Engineer: Which surface of the target does this binder cover? The target is anti-sigma F factor from Bacillaceae, and the design is a 70-residue minibinder.

Target sequence: MDNEITLSFIAKSENEALARMVMSSFIAAIDPTIEELSEFKTVISEAVTNAIVHGYEEDGVGKIDIHAQRSDREIIVSIVDYGRGIQDVNQAREPLFTTKPEEERSGMGFTIMESFSDYVDIYSIPNRGTTVTITKKFVPIQESCRIV

Starting binder: SLKEEKKRELFKRKYEIVERLRKTATYSDFNELFKRTFKEAYAETGLSVDELREEMLRFQKYQQEVLKKQ

This is the structural model for those sequences.
């Protein structure tokens, strides 16, 4: 393990930007590509927004914990809330257009997380909270030599 | 702009094809195709994730209107 951090904040929408900035700085040491950085920032935004909005309804009180570790150009991030949880994780992960029209639309945030990550694990207990664990592998940096 | 409008139309057409396959693909194959198509659209259109989310929501509304006409 090369490095790890923890970050804690309350369920206010402004803290999504804070979390995104902190996590972007955390991966800067492995020099991600512009696309990798954009994908990672997006994944963090979706996971934190899920906790703030869907876990706590932006109550400004609920606690969100982020645990992140970095090793061998791989990032593992857990976003933990203690909010209302997810009643059916499999249904919540369904792509937007597999939900029947008469049912509440769901899953867009998780679809985005899964599209830009190597692995997404969701552990949730109704009325106890949700932990989203994201694994992303960053491609090896090929050294490029520029002669000025 | 006209160039940006064509990017959004490309996104819509990709997902029209995906949705036509919903009834014939297995659940697992459809889910994987759906997610892969999102990443492909992101790379090919140059639209931001927020712009793609907006286009996906517009596509969902469009599909709901198509279903109402049936």
């Amino acid at each position: 393990m090369d490095n790890e951090i923890t970050l804690s904040f309350i369920a206010k929408s402004e803290n999504e930007a804070l979390a995104r900035m902190v996590m972007s700085s955390f991966i800067a040491a492995i020099d991600p590509t512009i696309e990798e950085l954009s994908e990672f920032k997006t994944v963090i935004s979706e996971a934190v927004t899920n906790a703030i909005v869907h876990g706590y309804e932006e109550d400004g009180v609920g606690k969100i914990d982020i645990h992140a570790q970095r090793s061998d150009r791989e990032i593992i991030v857990s976003i933990v809330d203690y909010g209302r949880g997810i009643q059916d994780v499999n249904q919540a992960r369904e792509p937007l257009f597999t939900t029947k029209p008469e049912e509440e639309r769901s899953g867009m945030g998780f679809t985005i997380m899964e599209s830009f990550s190597d692995y997404v694990d969701i552990y949730s207990i109704p009325n106890r909270g949700t932990t989203v664990t994201i694994t992303k592998k960053f491609v090896p940096i090929q050294e490029s030599c520029r002669i000025v | 702009s006209l160039k940006e409008e064509k990017k959004r139309e490309l996104f819509k057409r990709k997902y029209e094809i995906v949705e036509r396959l919903r009834k014939t693909a297995t659940y697992s194959d459809f889910n994987e195709l759906f997610k892969r198509t999102f990443k492909e659209a992101y790379a090919e259109t140059g639209l931001s994730v927020d712009e793609l989310r907006e286009e996906m929501l517009r596509f969902q509304k469009y599909q709901q209107e198509v279903l109402k006409k049936q």

Analyst: It covers a loop, target Glu94 to Phe97, and neighbouring helices carrying target Thr42, Glu46, Met108, Ile112 and Phe116. The binder meets them with its second and third helices. None of these designs has been made or assayed, so structures and outcomes alike are predictions.

Engineer: What do the substitutions Ala43Glu and Ser48Asp do?

Analyst: Predicted binding is weaker. Neither original binder residue holds a steady target contact, and the variant cannot be placed reliably, so the contacts offer no explanation.

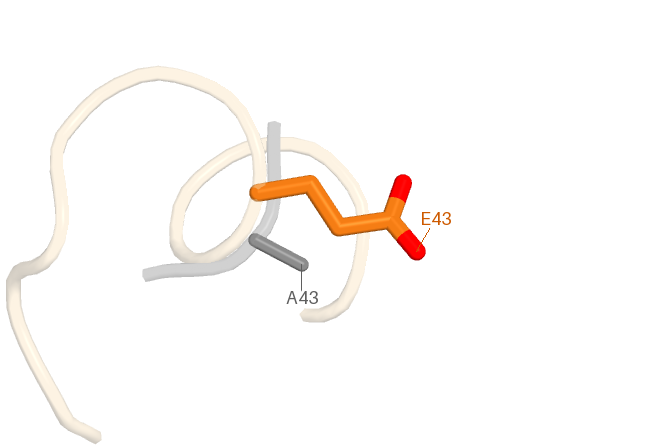
Ala43Glu is overlaid on the earlier pose, old side chain gray and new orange, with no target residue (blue elsewhere) near enough to draw. The close-ups each come from a single predicted structure, whose polar contacts are dashed; the text goes by what most predictions agree on, which may be fewer bonds.

Engineer: How about Phe34Trp with Phe38Asp?

Analyst: Predicted affinity is much lower. In the starting helix 2, Phe34 rests against target Pro95, Leu96 and Thr111, and Phe38 against target Met108, Ile112 and Phe116. The variant's placement is uncertain, but burying a charge there is probably costly, and tryptophan may be too bulky.

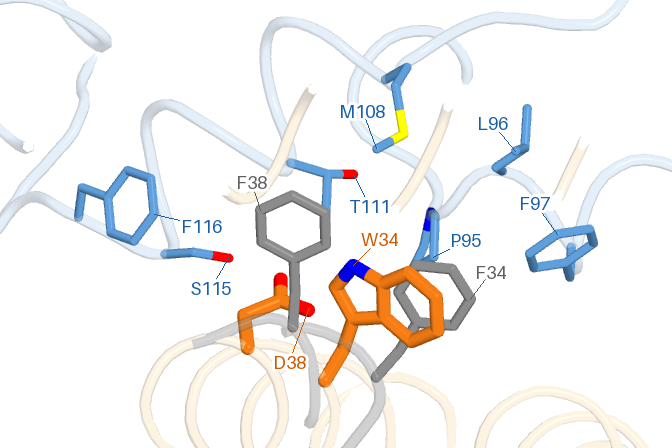
Phe34Trp and Phe38Asp are overlaid on the earlier pose near target Pro95, Leu96, Met108 and Phe116.

Engineer: And Tyr27Phe with Phe34Leu?

Analyst: The pair is expected to hurt badly. Binder Tyr27 loses the hydroxyl that can hydrogen-bond to target Glu94, while leucine offers the target loop less surface than Phe34. With no dependable pose, either could be responsible.

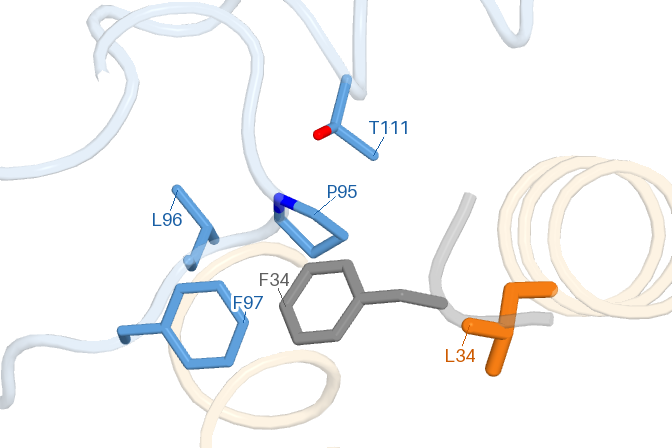
Phe34Leu appears with target Pro95, Leu96, Phe97 and Thr111.

Engineer: What happens with Tyr42Phe and Met56Ile?

Analyst: Predicted binding is far weaker. Binder Tyr42 originally hydrogen-bonds to target Ser38, and Met56, on helix 3, touches target Leu96 and Met108. Removing the hydroxyl and introducing a branched chain may spoil both fits, though the new arrangement is unresolved.

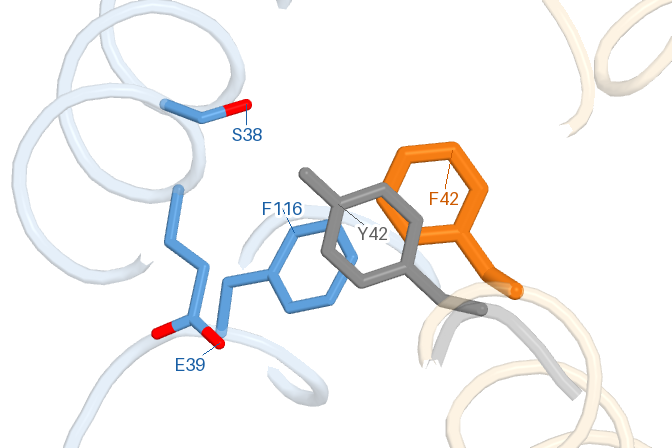
Tyr42Phe is overlaid on the earlier pose beside target Ser38, Glu39 and Phe116.

Engineer: What about Asp29Glu and Gln63Leu?

Analyst: This variant is predicted to bind far more tightly and becomes the current lead. Binder position 29 has no steady contact either way, but Leu63 newly reaches target Leu96, plausibly helping bury it. The pose also shifts: binder Tyr27 gains a hydrogen bond to the backbone of target Phe97, while Tyr42 loses its bond to target Ser38. Neither substitution can take sole credit.

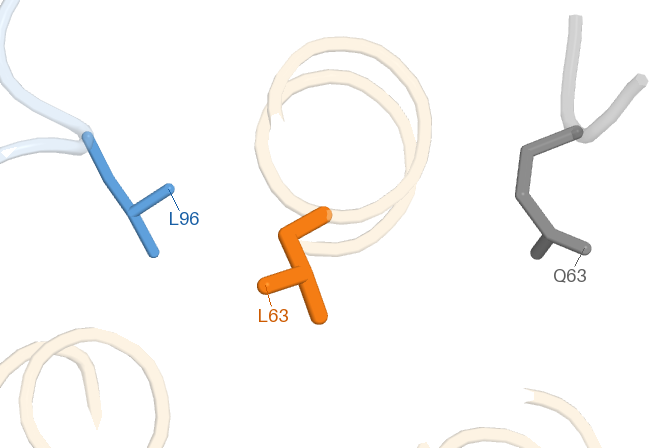
Gln63Leu appears beside target Leu96, with the old binder overlaid on the new pose.

Engineer: Building on that, what do Ile17Glu and Gln64Ile give?

Analyst: Predicted affinity is higher, so both join the current lead. Ile64 keeps the glutamine's contact with target Leu96 but gives up a hydrogen bond to its backbone. Nonpolar packing may be worth more here, although binder position 17, off the interface in helix 1, could contribute indirectly.

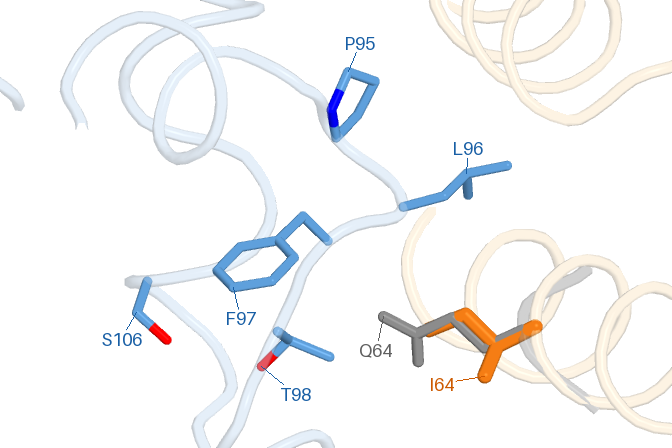
Gln64Ile is shown with target Pro95, Leu96, Phe97 and Thr98.

Engineer: How do Tyr42Phe and Leu67Phe fare?

Analyst: Predicted binding is much weaker than the current lead's. Binder Phe42 keeps target Phe116 but loses target Glu39, and binder positions 67 and 34 both lose target Leu96. Both trials containing Tyr42Phe do poorly, which hints that the hydroxyl matters without isolating it.

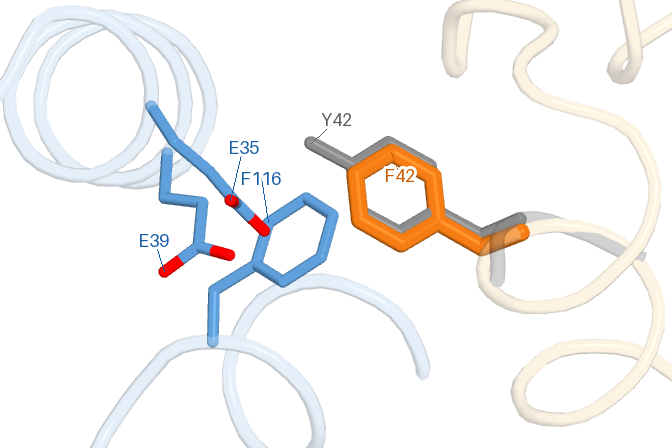
Tyr42Phe is drawn with target Glu35, Glu39 and Phe116.

Engineer: And Leu57Ser with Leu63Glu?

Analyst: They are expected to hurt greatly. Binder Leu57 lies against target Glu104 and Met108, whereas serine only grazes the methionine. Glu63 still meets target Leu96, but a carboxylate is probably a poor partner for that hydrocarbon.

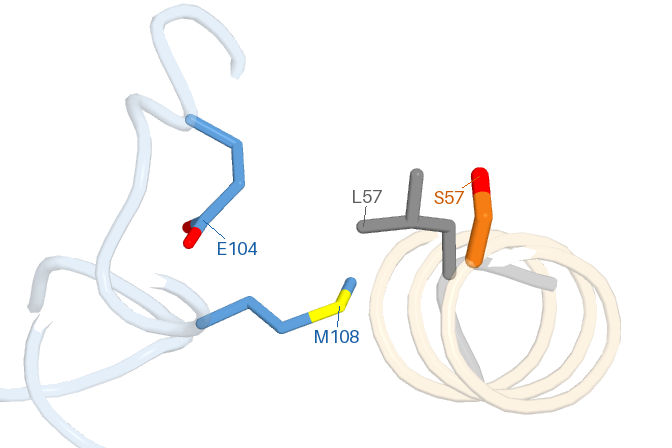
Leu57Ser appears beside target Glu104 and Met108.

Engineer: What comes of Tyr27Arg and Leu57Pro?

Analyst: Predicted affinity is essentially unchanged, and the current lead stays. Arg27 replaces the tyrosine's loop contacts with a hydrogen bond to the backbone of target Leu96. Pro57 moves to target Pro101, and binder Gln60 gains a bond to the backbone of target Ser106. These gains may offset the losses, even though proline usually strains helices.

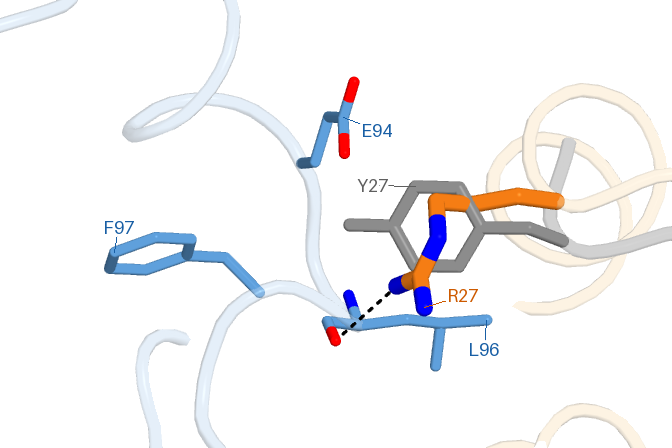
Tyr27Arg is shown with target Glu94, Leu96 and Phe97.

Engineer: What about Lys35Trp and Lys39Asn?

Analyst: The design is predicted to bind more weakly. Trp35 extends from target Pro95 to Thr111, Glu114 and Ser115, but Asn39 scarcely reaches that serine, which Lys39 touches, and binder Leu67 leaves target Leu96. Extra contact in one place need not improve the whole.

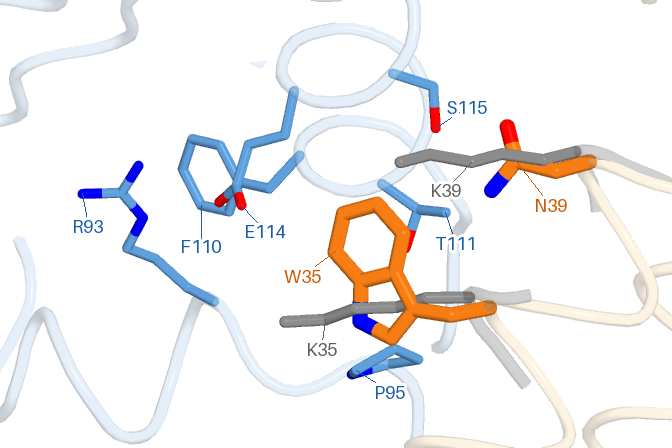
Lys35Trp and Lys39Asn appear near target Pro95, Thr111, Glu114 and Ser115.

Engineer: And Lys35Gln with Leu57Val?

Analyst: Predicted affinity is lower. Gln35 preserves the contact with target Pro95, while the shorter Val57 loses target Glu104 and only brushes Met108. Unlike proline, it finds no replacement partner, which may explain the difference.

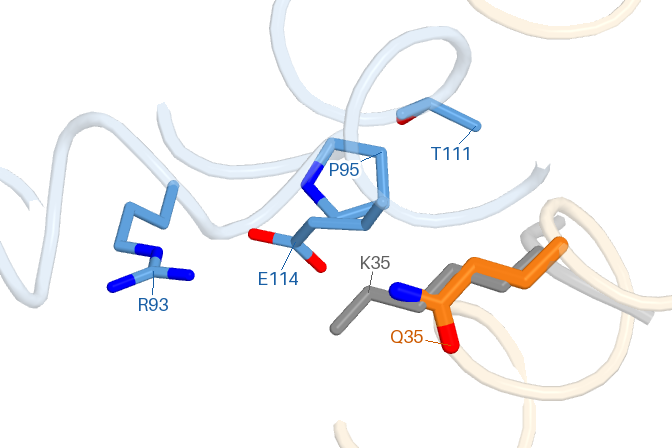
Lys35Gln is drawn with target Arg93, Pro95, Thr111 and Glu114.

Engineer: How does Tyr42Ile do alongside Lys61Trp?

Analyst: The combination is expected to hurt. Ile42 retains target Phe116 but not Glu39, and Trp61 reaches target Pro101, where lysine has no stable contact. The addition apparently fails to make up for the missing tyrosine.

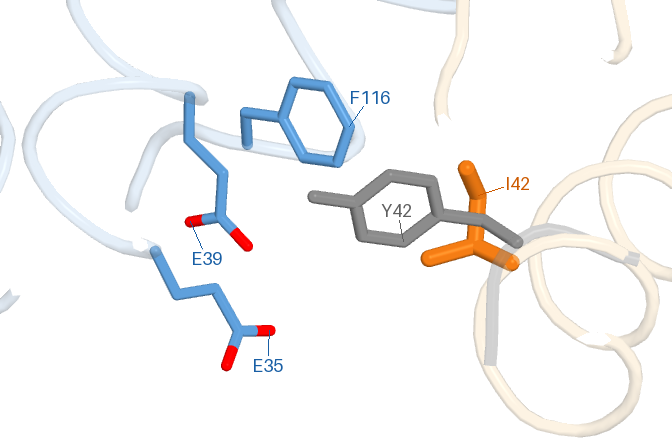
Tyr42Ile appears with target Glu35, Glu39 and Phe116.

Engineer: What do Asn31Ser and Leu57Tyr do?

Analyst: Predicted binding is weaker. Tyr57 adds hydrogen bonds to the target backbone from Glu103 to Arg105. However, Ser31 drops the asparagine's bond to the backbone of target Leu96 and bonds to target Glu94, which loses its bond to binder Tyr27. Disturbing that network may outweigh the gain.

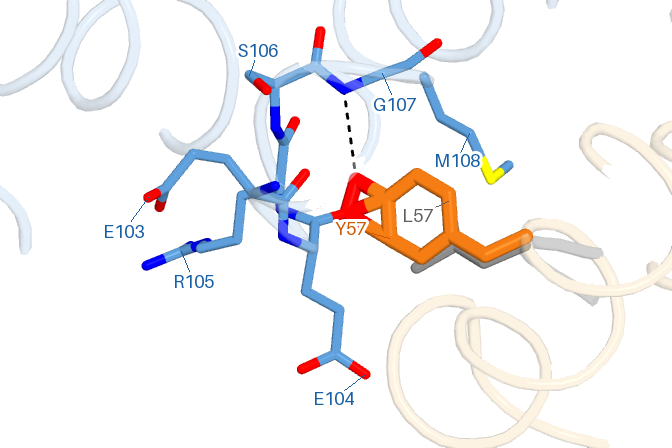
Leu57Tyr is shown with target Glu103, Glu104, Arg105 and Met108.

Engineer: How about Gln60Asn with Ile64Trp?

Analyst: Predicted affinity falls. Binder Gln60 hydrogen-bonds to the target backbone at Pro95 and Gly107; the shorter asparagine bonds to target Thr99 instead. Trp64 touches target Leu96 and bonds to its backbone, but binder Leu63 and Leu67 lose that residue, perhaps crowded out.

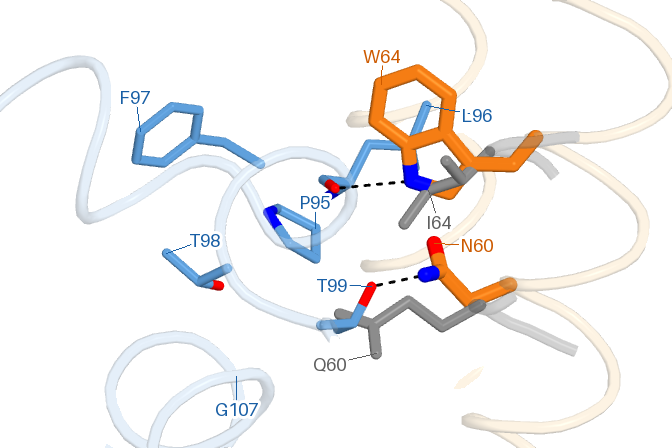
Gln60Asn and Ile64Trp appear near target Pro95, Leu96, Thr99 and Gly107.

Engineer: And Tyr42Asn with Arg53Gln?

Analyst: This version is predicted to bind more weakly. Asn42 keeps only target Phe116. Gln53 touches target Ile112 and avoids the like charge of target Arg105, but forfeits the salt bridge to target Glu46. Neighbouring contacts rearrange too, so the cause is uncertain.

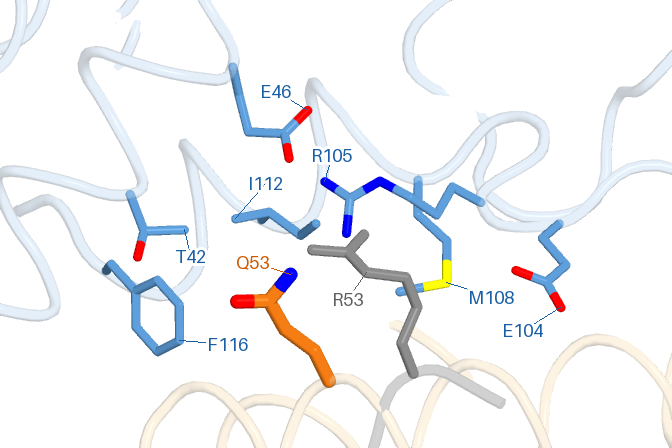
Arg53Gln is drawn with target Glu46, Arg105 and Ile112.

Engineer: What happens with Phe30His and Phe34Thr?

Analyst: Predicted binding is far weaker. Binder position 30 only skims target Leu96 in either form. Phe34 spans target Pro95, Leu96, Met108 and Thr111, while threonine reaches only the proline, probably leaving a gap between loop and helix.

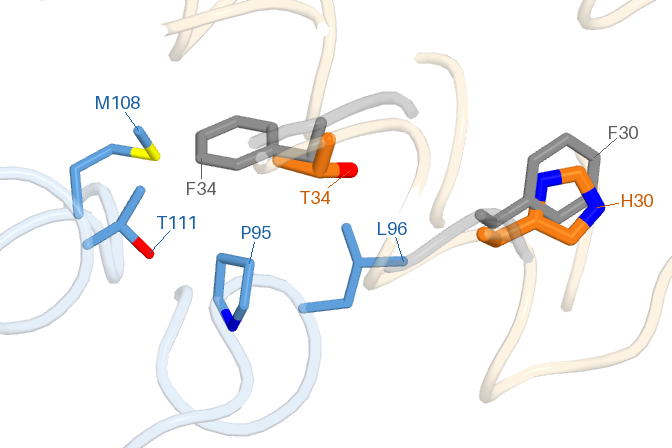
Phe34Thr and Phe30His appear with target Pro95, Leu96, Met108 and Thr111.

Engineer: Which design comes out best overall?

Analyst: The one carrying Ile17Glu, Asp29Glu, Gln63Leu and Gln64Ile. Its predicted binding is far stronger than the starting design's, and its interface is modelled with confidence.

Final binder: SLKEEKKRELFKRKYEEVERLRKTATYSEFNELFKRTFKEAYAETGLSVDELREEMLRFQKYLIEVLKKQ

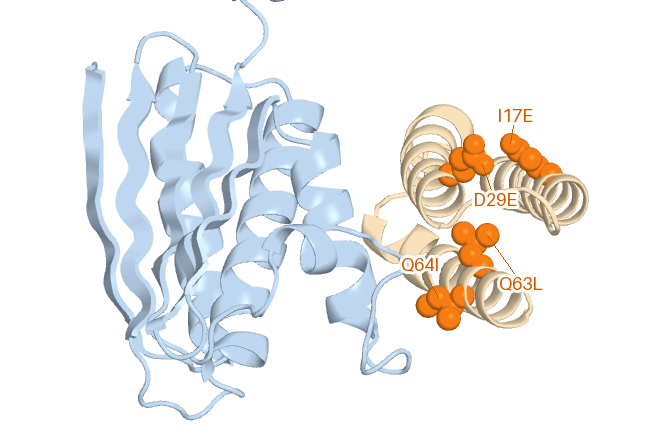
The final complex shows the target in pale blue and the binder in pale orange, with substituted side chains as orange spheres.

Engineer: So what does this target want from a binder?

Analyst: The predictions favor aliphatic side chains at binder positions 63, 64 and 67, surrounding target Leu96. They also favor phenylalanines at binder positions 34 and 38, covering the surface from target Pro95 across Met108 to Phe116, with binder Val49, Met56 and Leu57 alongside. Around that core, they favor binder Tyr27, Asn31 and Gln60 for hydrogen bonds to the target loop, Tyr42 beside target Glu39, and Arg53 opposite target Glu46. Binder positions 27 and 57 show some tolerance when changed together.

They disfavor acidic residues at binder positions 38 and 63, replacing Phe34 or Tyr42, and bulky additions that cost contacts with target Leu96. Because every trial pairs substitutions, each single-position preference remains an inference.